User: The target is a bacterial DUF4143 domain-containing protein: MAGPLFESLVTLTVRVAAQVHRARIGHLRTSRGDREIDLVVEGLDGQVVAIEVKLSATVGDADVRHLLWLRDQMPDDVADLVVVTTGKYAYRRPDGVAVIPLGLLGA

The starting binder is a nanobody: QLQLVESGGGLVQAGGSMRLSCAASRNIGNHPVGWHRQAPGKQRELVAKIGSFGTYYADSVKGRFTISRDNTKNTVYLQMNSLKVEDTAVYYCAARDVFELQWYWGQGTQVTVSS

Predicted structure:
């Protein structure tokens, strides 16, 4: 039960920020369902930030694989890749994915 | 099915200007449209992109190139000023919808900048 509530909170937070900045926001799923990304934010210039949401303080390689896939598909359109967590610290993974605690999102 | 047709390429002397057009076969609204280029022996690179209200430019063309959209003609333009020999490439337009994982490419138009 906590996972869906966390995802809903993150989605609301990102949606409010997207509305303030006039960005488009949506979910991405391939037609066969083999790739899924929780949130995709398209800025006014057409650049994209892709976001996964994880109810955990830790991020492993499995958590970022769909983000990295999206970057490989459209490297010219992806400005950043983010995992939102319940952790305390923001940091950047060696693969370039940003890890951002929910409490720091929007600061 | 969406078709994109580029036009306006050709030969121009360095320092000159040229305008490329990307005509869409149907209304694409405010979906992002980008201009990409590929020089001989190099990878294709994004040059400029126009989104719903904003634009993006590669550092190599900032201040020299301007992207614009005329939705009444379903056309996106790339105005290229102060052209350099380094701008020689095949220029492609692309339209896409990231949420549907759909993108469309034109066939390309050659731009050659001579010294």
């Amino acid at each position: 039960m906590a996972g869906p509530l966390f995802e809903s909170l993150v989605t609301l937070t990102v949606r409010v920020a997207a509305q303030v900045h006039r960005a488009r926001i949506g979910h991405l799923r391939t037609s066969r369902g083999d790739r899924e990304i929780d949130l995709v934010v398209e800025g006014l210039d057409g650049q994209v930030v892709a976001i996964e949401v994880k109810l955990s303080a830790t991020v492993g390689d499995a958590d970022v694989r769909h983000l990295l896939w999206l970057r490989d598909q459209m490297p010219d359109d992806v400005a950043d890749l983010v995992v939102v967590t319940t952790g305390k610290y923001a940091y950047r993974r060696p693969d370039g994915v940003a890890v951002i605690p929910l409490g720091l999102l929007g600061a | 099915q969406l078709q994109l047709v580029e036009s306006g390429g050709g030969l121009v002397q360095a320092g000159g200007s040229m305008r490329l057009s990307c005509a869409a076969s149907r209304n694409i609204g405010n979906h992002p449209v980008g201009w990409h280029r590929q020089a001989p022996g190099k990878q294709r690179e994004l040059v400029a992109k126009i989104g719903s209200f904003g634009t993006y430019y590669a550092d190599s063309v900032k201040g020299r190139f301007t992207i614009s959209r005329d939705n009444t003609k379903n056309t996106v333009y790339l105005q290229m000023n102060s052209l350099k020999v380094e701008d020689t490439a095949v220029y492609y337009c692309a339209a896409r919808d990231v949420f549907e994982l759909q993108w469309y490419w034109g066939q390309g138009t050659q731009v050659t900048v001579s010294s």

How does it sit on the target?

Expert: All structures and outcomes here are computed, not measured, with each effect judged by comparing predicted interfaces. Numbering runs sequentially along each chain, without an antibody scheme.

The binder's CDR2 residues Ser52, Phe53 and Gly54 make backbone hydrogen bonds with the target loop at Leu44. In CDR3, Val98 and Phe99 rest on the target's strands around Val40, Leu101 meets target Leu28, Thr30 and Trp69, and Trp103 lies against target Met74. Binder Lys49 and Arg96 both form salt bridges with target Asp77.

Each variant is compared with its parent, the best design up to that point.

User: What do S52R and F53E do together in CDR2?

Expert: Predicted binding is greatly improved, and this variant becomes the parent. Both positions keep their backbone bonds to target Leu44. Arg52 adds a salt bridge to target Glu42, a hydrogen bond to the Arg22 backbone, and packing against Leu44 and the like-charged Arg24. Glu53 pairs with target Arg22, while binder Arg96 gains bonds to target Glu42 and Gly46. The richer polar network probably helps, though neither substitution can be credited alone.

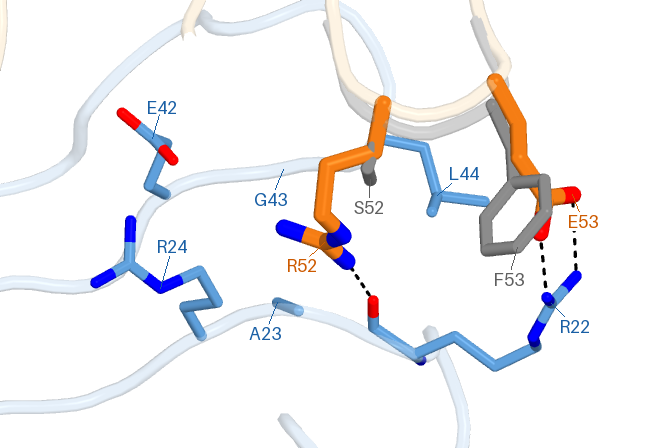
S52R and F53E, with old side chains in gray, new ones in orange, and target residues including Arg22, Glu42 and Leu44 in blue. Throughout, dashed lines are the polar contacts of just the one model drawn; the discussion ignores those that don't recur across predictions.

User: What about N30D in CDR1?

Expert: It is predicted to be neutral, so the parent stays. Asn30 has no stable contact, and aspartate only grazes target Arg24. Binder Arg52 loses its salt bridge to target Glu42, which suggests that this bridge is dispensable.

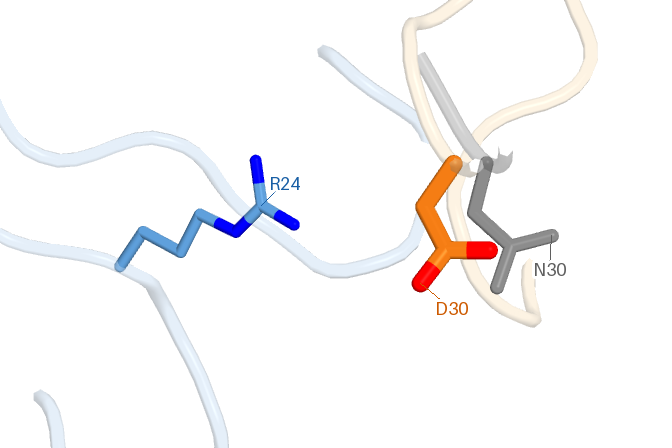
N30D beside target Arg24.

User: And G51Y in CDR2 with R96I in CDR3?

Expert: Predicted binding is reduced, and the pair is dropped. Arg96 bridges target Glu42 and Asp77, which isoleucine cannot do. The binder shifts, leaving Ile96 brushing target Val49 and Ala79, and Tyr51 brushing target Arg92 and Gly96, away from glycine's place by the Leu44 loop. Lost charge, added bulk or both could be responsible.

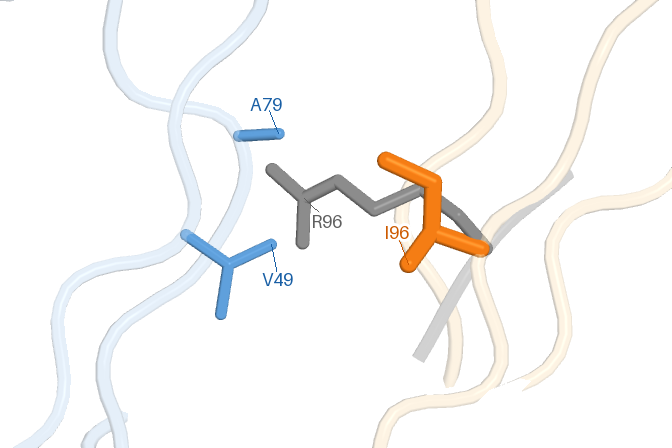
R96I near target Val49 and Ala79, with the old binder laid onto the new pose.

User: How does W103F in CDR3 fare?

Expert: Predicted binding is unchanged, and tryptophan stays. It lies against target Gln73 and Met74, whereas phenylalanine reaches only Met74. The smaller ring seems adequate in this parent.

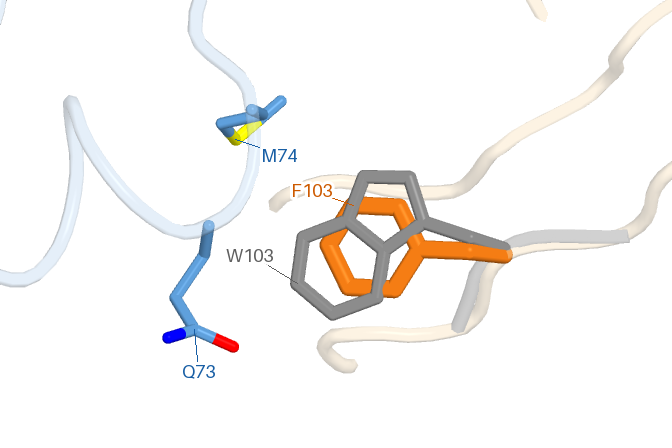
W103F with target Gln73 and Met74.

User: What happens with V98G, also in CDR3?

Expert: By the model, this variant is far less likely to bind, and it is set aside. Valine sits among target Val40, Val48 and Met74, and glycine has no side chain to cover that hydrophobic patch. It may also loosen the loop, but the variant cannot be placed reliably, so its contacts are unknown.

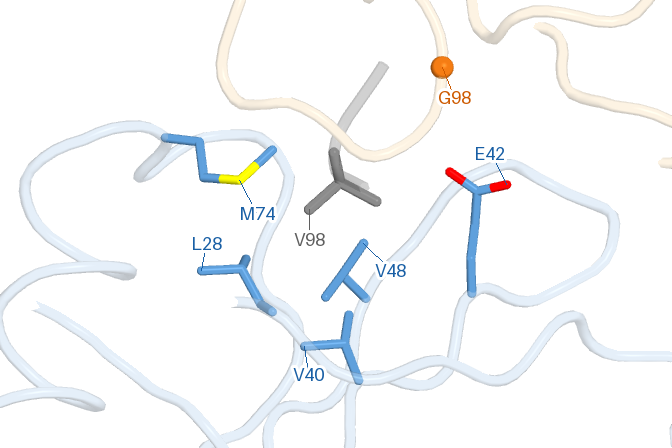
V98G laid onto the parent's pose, near target Val40, Val48 and Met74.

User: What does E53I do in CDR2?

Expert: The substitution is predicted to be deleterious, so Glu53 remains. Isoleucine keeps the backbone bond and packing with target Leu44 but gives up the salt bridge to Arg22, and binder Arg96 comes away from target Met74. Leaving Arg22 without this partner is a plausible cause.

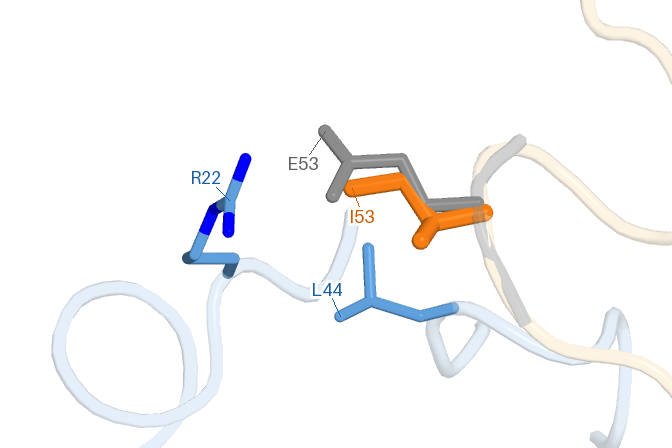
E53I with target Arg22 and Leu44.

User: And L101G in CDR3?

Expert: Predicted binding is improved, making this the new parent. Leucine's packing against target Leu28, Thr30 and Trp69 dwindles to faint contact with the first two, but binder Phe99 gains a backbone hydrogen bond with target Arg29. Removing the side chain may let the loop settle into a better fit.

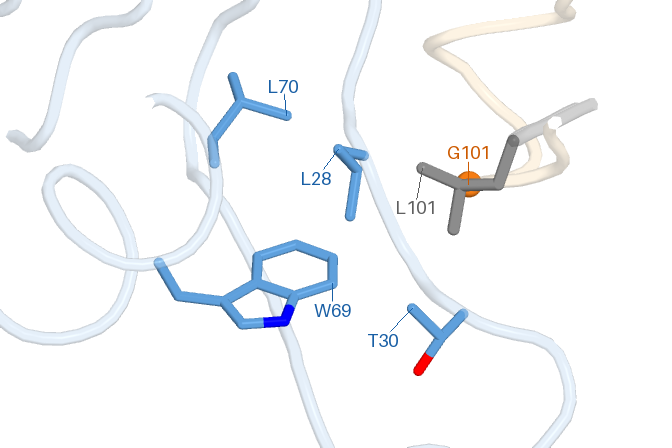
L101G near target Leu28, Thr30 and Trp69.

User: What about G54P in CDR2 plus E100K in CDR3?

Expert: Predicted binding is sharply reduced, and neither is kept. Proline, which lacks an amide hydrogen and restricts the backbone, loses Gly54's bond to target Leu44. Binder Glu53 also loses its bonds to target Leu44 and Arg22, although binder Thr55 picks up target Asp45. Position 100 only skims target Arg29 to Ser31 with either charge. That points toward the proline, without isolating it.

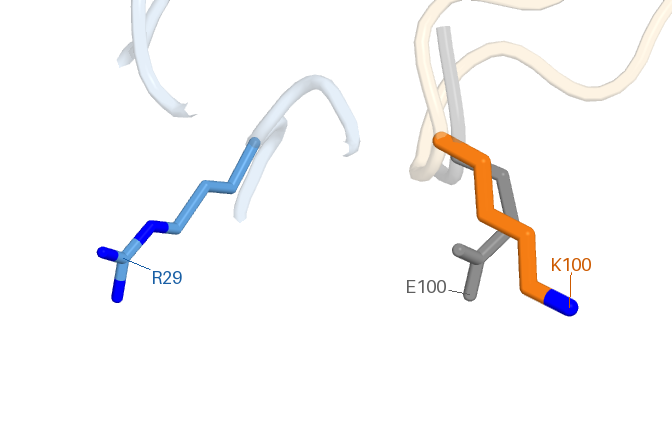
E100K beside target Arg29.

User: How about E53F with E100W, in the same two loops?

Expert: The pair is predicted to be strongly deleterious, and the parent stands. Phenylalanine cannot replace Glu53's salt bridge to target Arg22, and tryptophan adds bulk where Glu100 hardly meets the target. No dependable pose emerges, so the contacts cannot show which matters more.

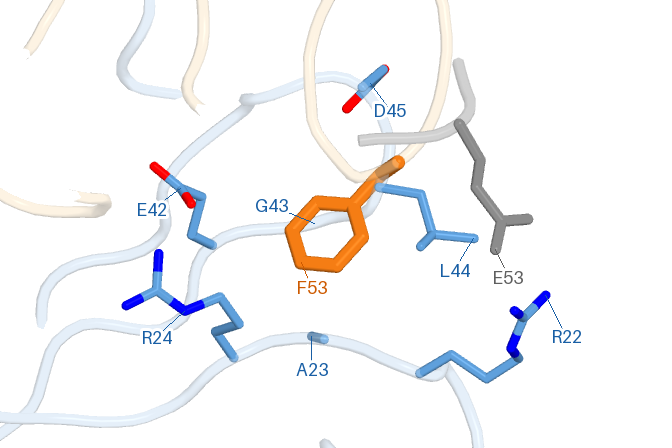
E53F laid onto the parent's pose, near target Arg22 and Leu44.

User: What does R96E do in CDR3?

Expert: It makes the design less likely to bind, by the model, so Arg96 stays. The salt bridges to target Glu42 and Asp77 give way to a negative charge close to both acids, which probably repels them. Smaller contacts rearrange too, with binder Lys49 trading its hydrogen bond to target Gln47 for one to the Gly46 backbone.

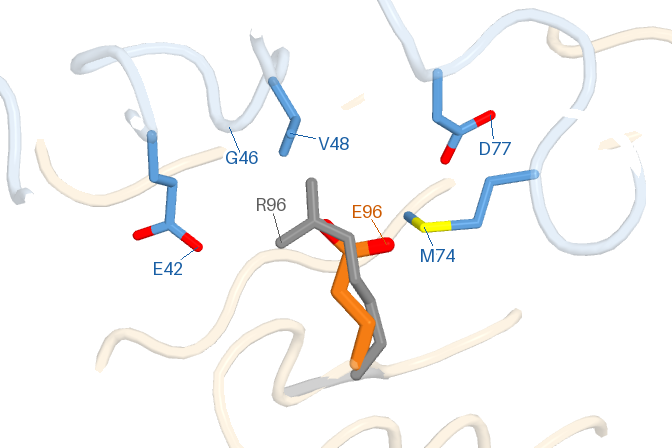
R96E with target Glu42, Met74 and Asp77.

User: And E53M in CDR2?

Expert: Predicted binding is unchanged, and the parent keeps glutamate. Methionine preserves the contacts with target Leu44 and lies against Arg22 in place of the salt bridge. Since isoleucine misses Arg22 and does worse, reaching that residue may matter more than carrying a charge.

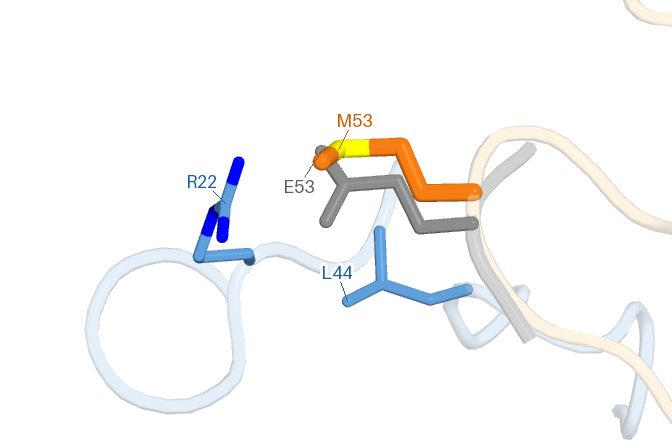
E53M with target Arg22 and Leu44.

User: What about R52K next door?

Expert: Predicted binding is reduced, so Arg52 is retained. Lysine holds on to target Leu44 but loses the hydrogen bond to the Arg22 backbone and the packing against Arg24. The charge is the same, so arginine's flat, hydrogen-bonding guanidinium group appears to be what counts.

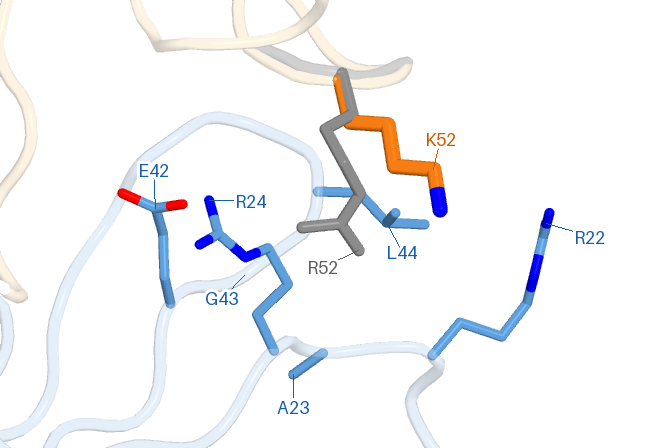
R52K near target Arg22, Arg24 and Leu44.

User: How do K49R in CDR2 and G101E in CDR3 fare together?

Expert: They are predicted to be neutral and are not carried forward. Arg49 keeps the salt bridge to target Asp77 and swaps a hydrogen bond with Gln47 for one with the Asp45 backbone. Glu101 gains contacts with target Thr30 and Ser31, while binder Phe99 loses its bond to target Arg29 and binder Val98 leaves target Val48. Gains and losses may cancel.

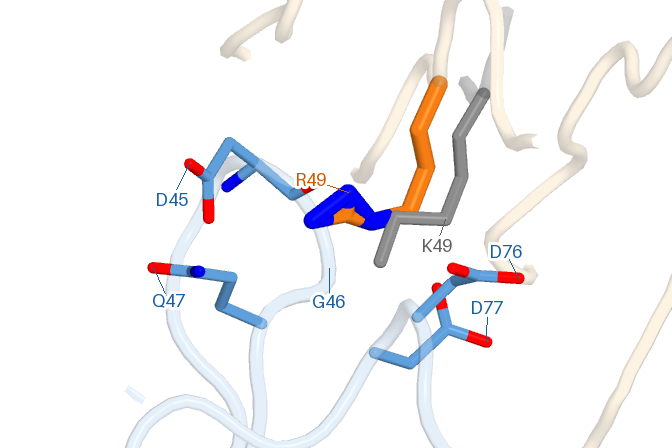
K49R with target Asp45, Gln47 and Asp77.

User: What does W103F do in the current parent?

Expert: Here it is predicted to be beneficial, and the variant becomes the parent. Both rings now lie against target Trp69, Leu70 and Gln73 on the helix, and Met74 just beyond. Phenylalanine gives up a hydrogen bond to Gln73, and binder Val98 shifts from target Val48 to Leu70. The same substitution is neutral before L101G, so removing that leucine may allow a fit that suits the smaller ring.

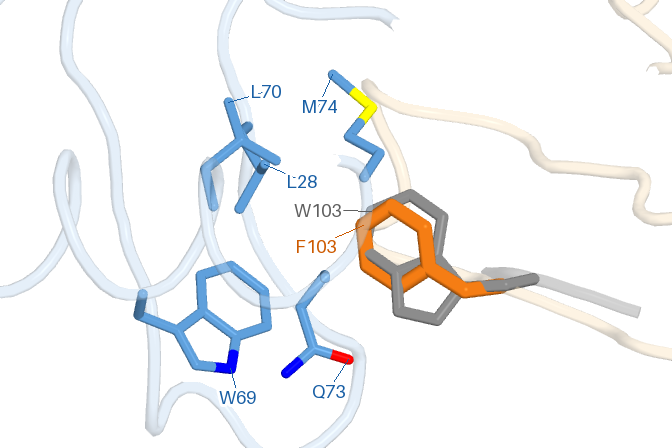
W103F with target Trp69, Leu70, Gln73 and Met74.

User: And G51I in CDR2?

Expert: By the model, this variant is less likely to bind, and it is dropped. Isoleucine presses against target Leu44, Asp45 and Gly46, which glycine only grazes. However, binder Arg52 loses its backbone bond to target Leu44, and binder Pro32 lifts off target Glu42 and Gly46. The bulk seems to wedge the surfaces apart.

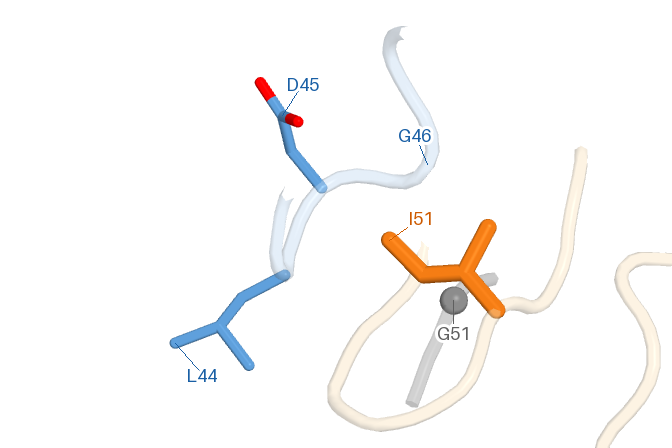
G51I beside target Leu44, Asp45 and Gly46.

User: What happens with F99S in CDR3?

Expert: Predicted binding is greatly reduced, so Phe99 stays. Serine keeps the backbone bond to target Arg29 but none of the ring's packing across Arg24, Ile25, Gly26, Val40 and Glu42. Binder Val98 also loses target Leu70. The ring is probably a main anchor on these strands.

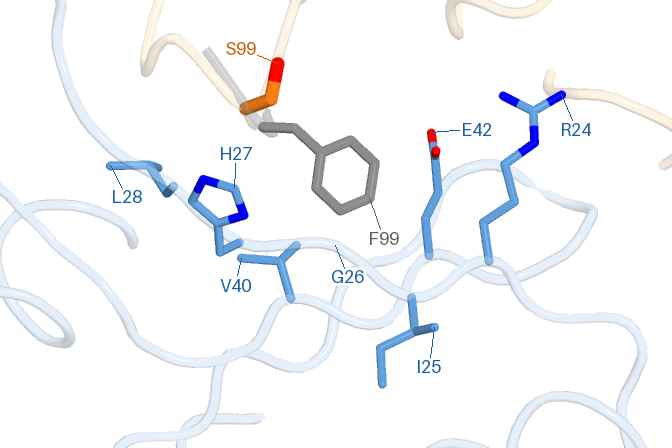
F99S near target Arg24, Ile25, Gly26, Val40 and Glu42.

User: What about G51A in CDR2?

Expert: The substitution is predicted to be neutral, and glycine remains. Alanine makes firmer contact with target Asp45, and binder Lys49 switches a hydrogen bond from target Gln47 to the Asp45 backbone. Binder Gly54 loses its bond to target Leu44, and binder Pro32 its contact with target Gly46. A methyl group appears tolerable where isoleucine is too large.

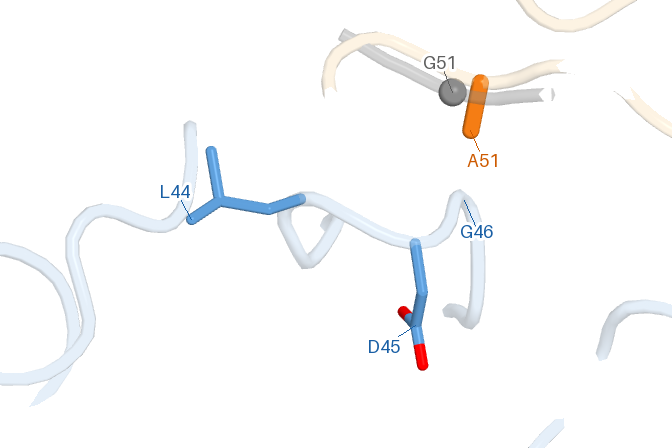
G51A beside target Leu44, Asp45 and Gly46.

User: Which design comes out best overall?

Expert: The one carrying S52R, F53E, L101G and W103F: QLQLVESGGGLVQAGGSMRLSCAASRNIGNHPVGWHRQAPGKQRELVAKIGREGTYYADSVKGRFTISRDNTKNTVYLQMNSLKVEDTAVYYCAARDVFEGQFYWGQGTQVTVSS

Its predicted binding is greatly improved over the start, and its interface is modelled with confidence.

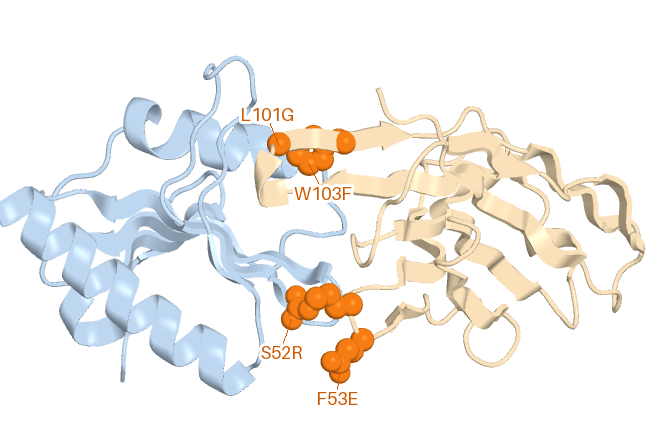
The whole final complex, with the target in pale blue, the binder in pale orange and side chains that differ from the start as orange spheres.

User: What does this target want from a binder?

Expert: The predictions favor hydrophobic anchors in CDR3: Val98 against target Val40, Leu70 and Met74, and Phe99 across the strands. They also favor glycine over leucine at binder position 101 and, with that glycine present, phenylalanine at 103 against the helix.

On the polar side, they favor Arg96 between target Glu42 and Asp77, with a positive residue at binder position 49 also meeting Asp77. CDR2 does best with its backbone paired to target Leu44, glycine or alanine at 51, arginine at 52, and a long, flexible side chain at 53, glutamate or methionine, that reaches target Arg22.

They disfavor stripping the side chains from binder positions 98 or 99, an acid at 96, bulk at 51, lysine at 52 and isoleucine at 53. Proline at 54 is probably best avoided too, though it appears only alongside another substitution.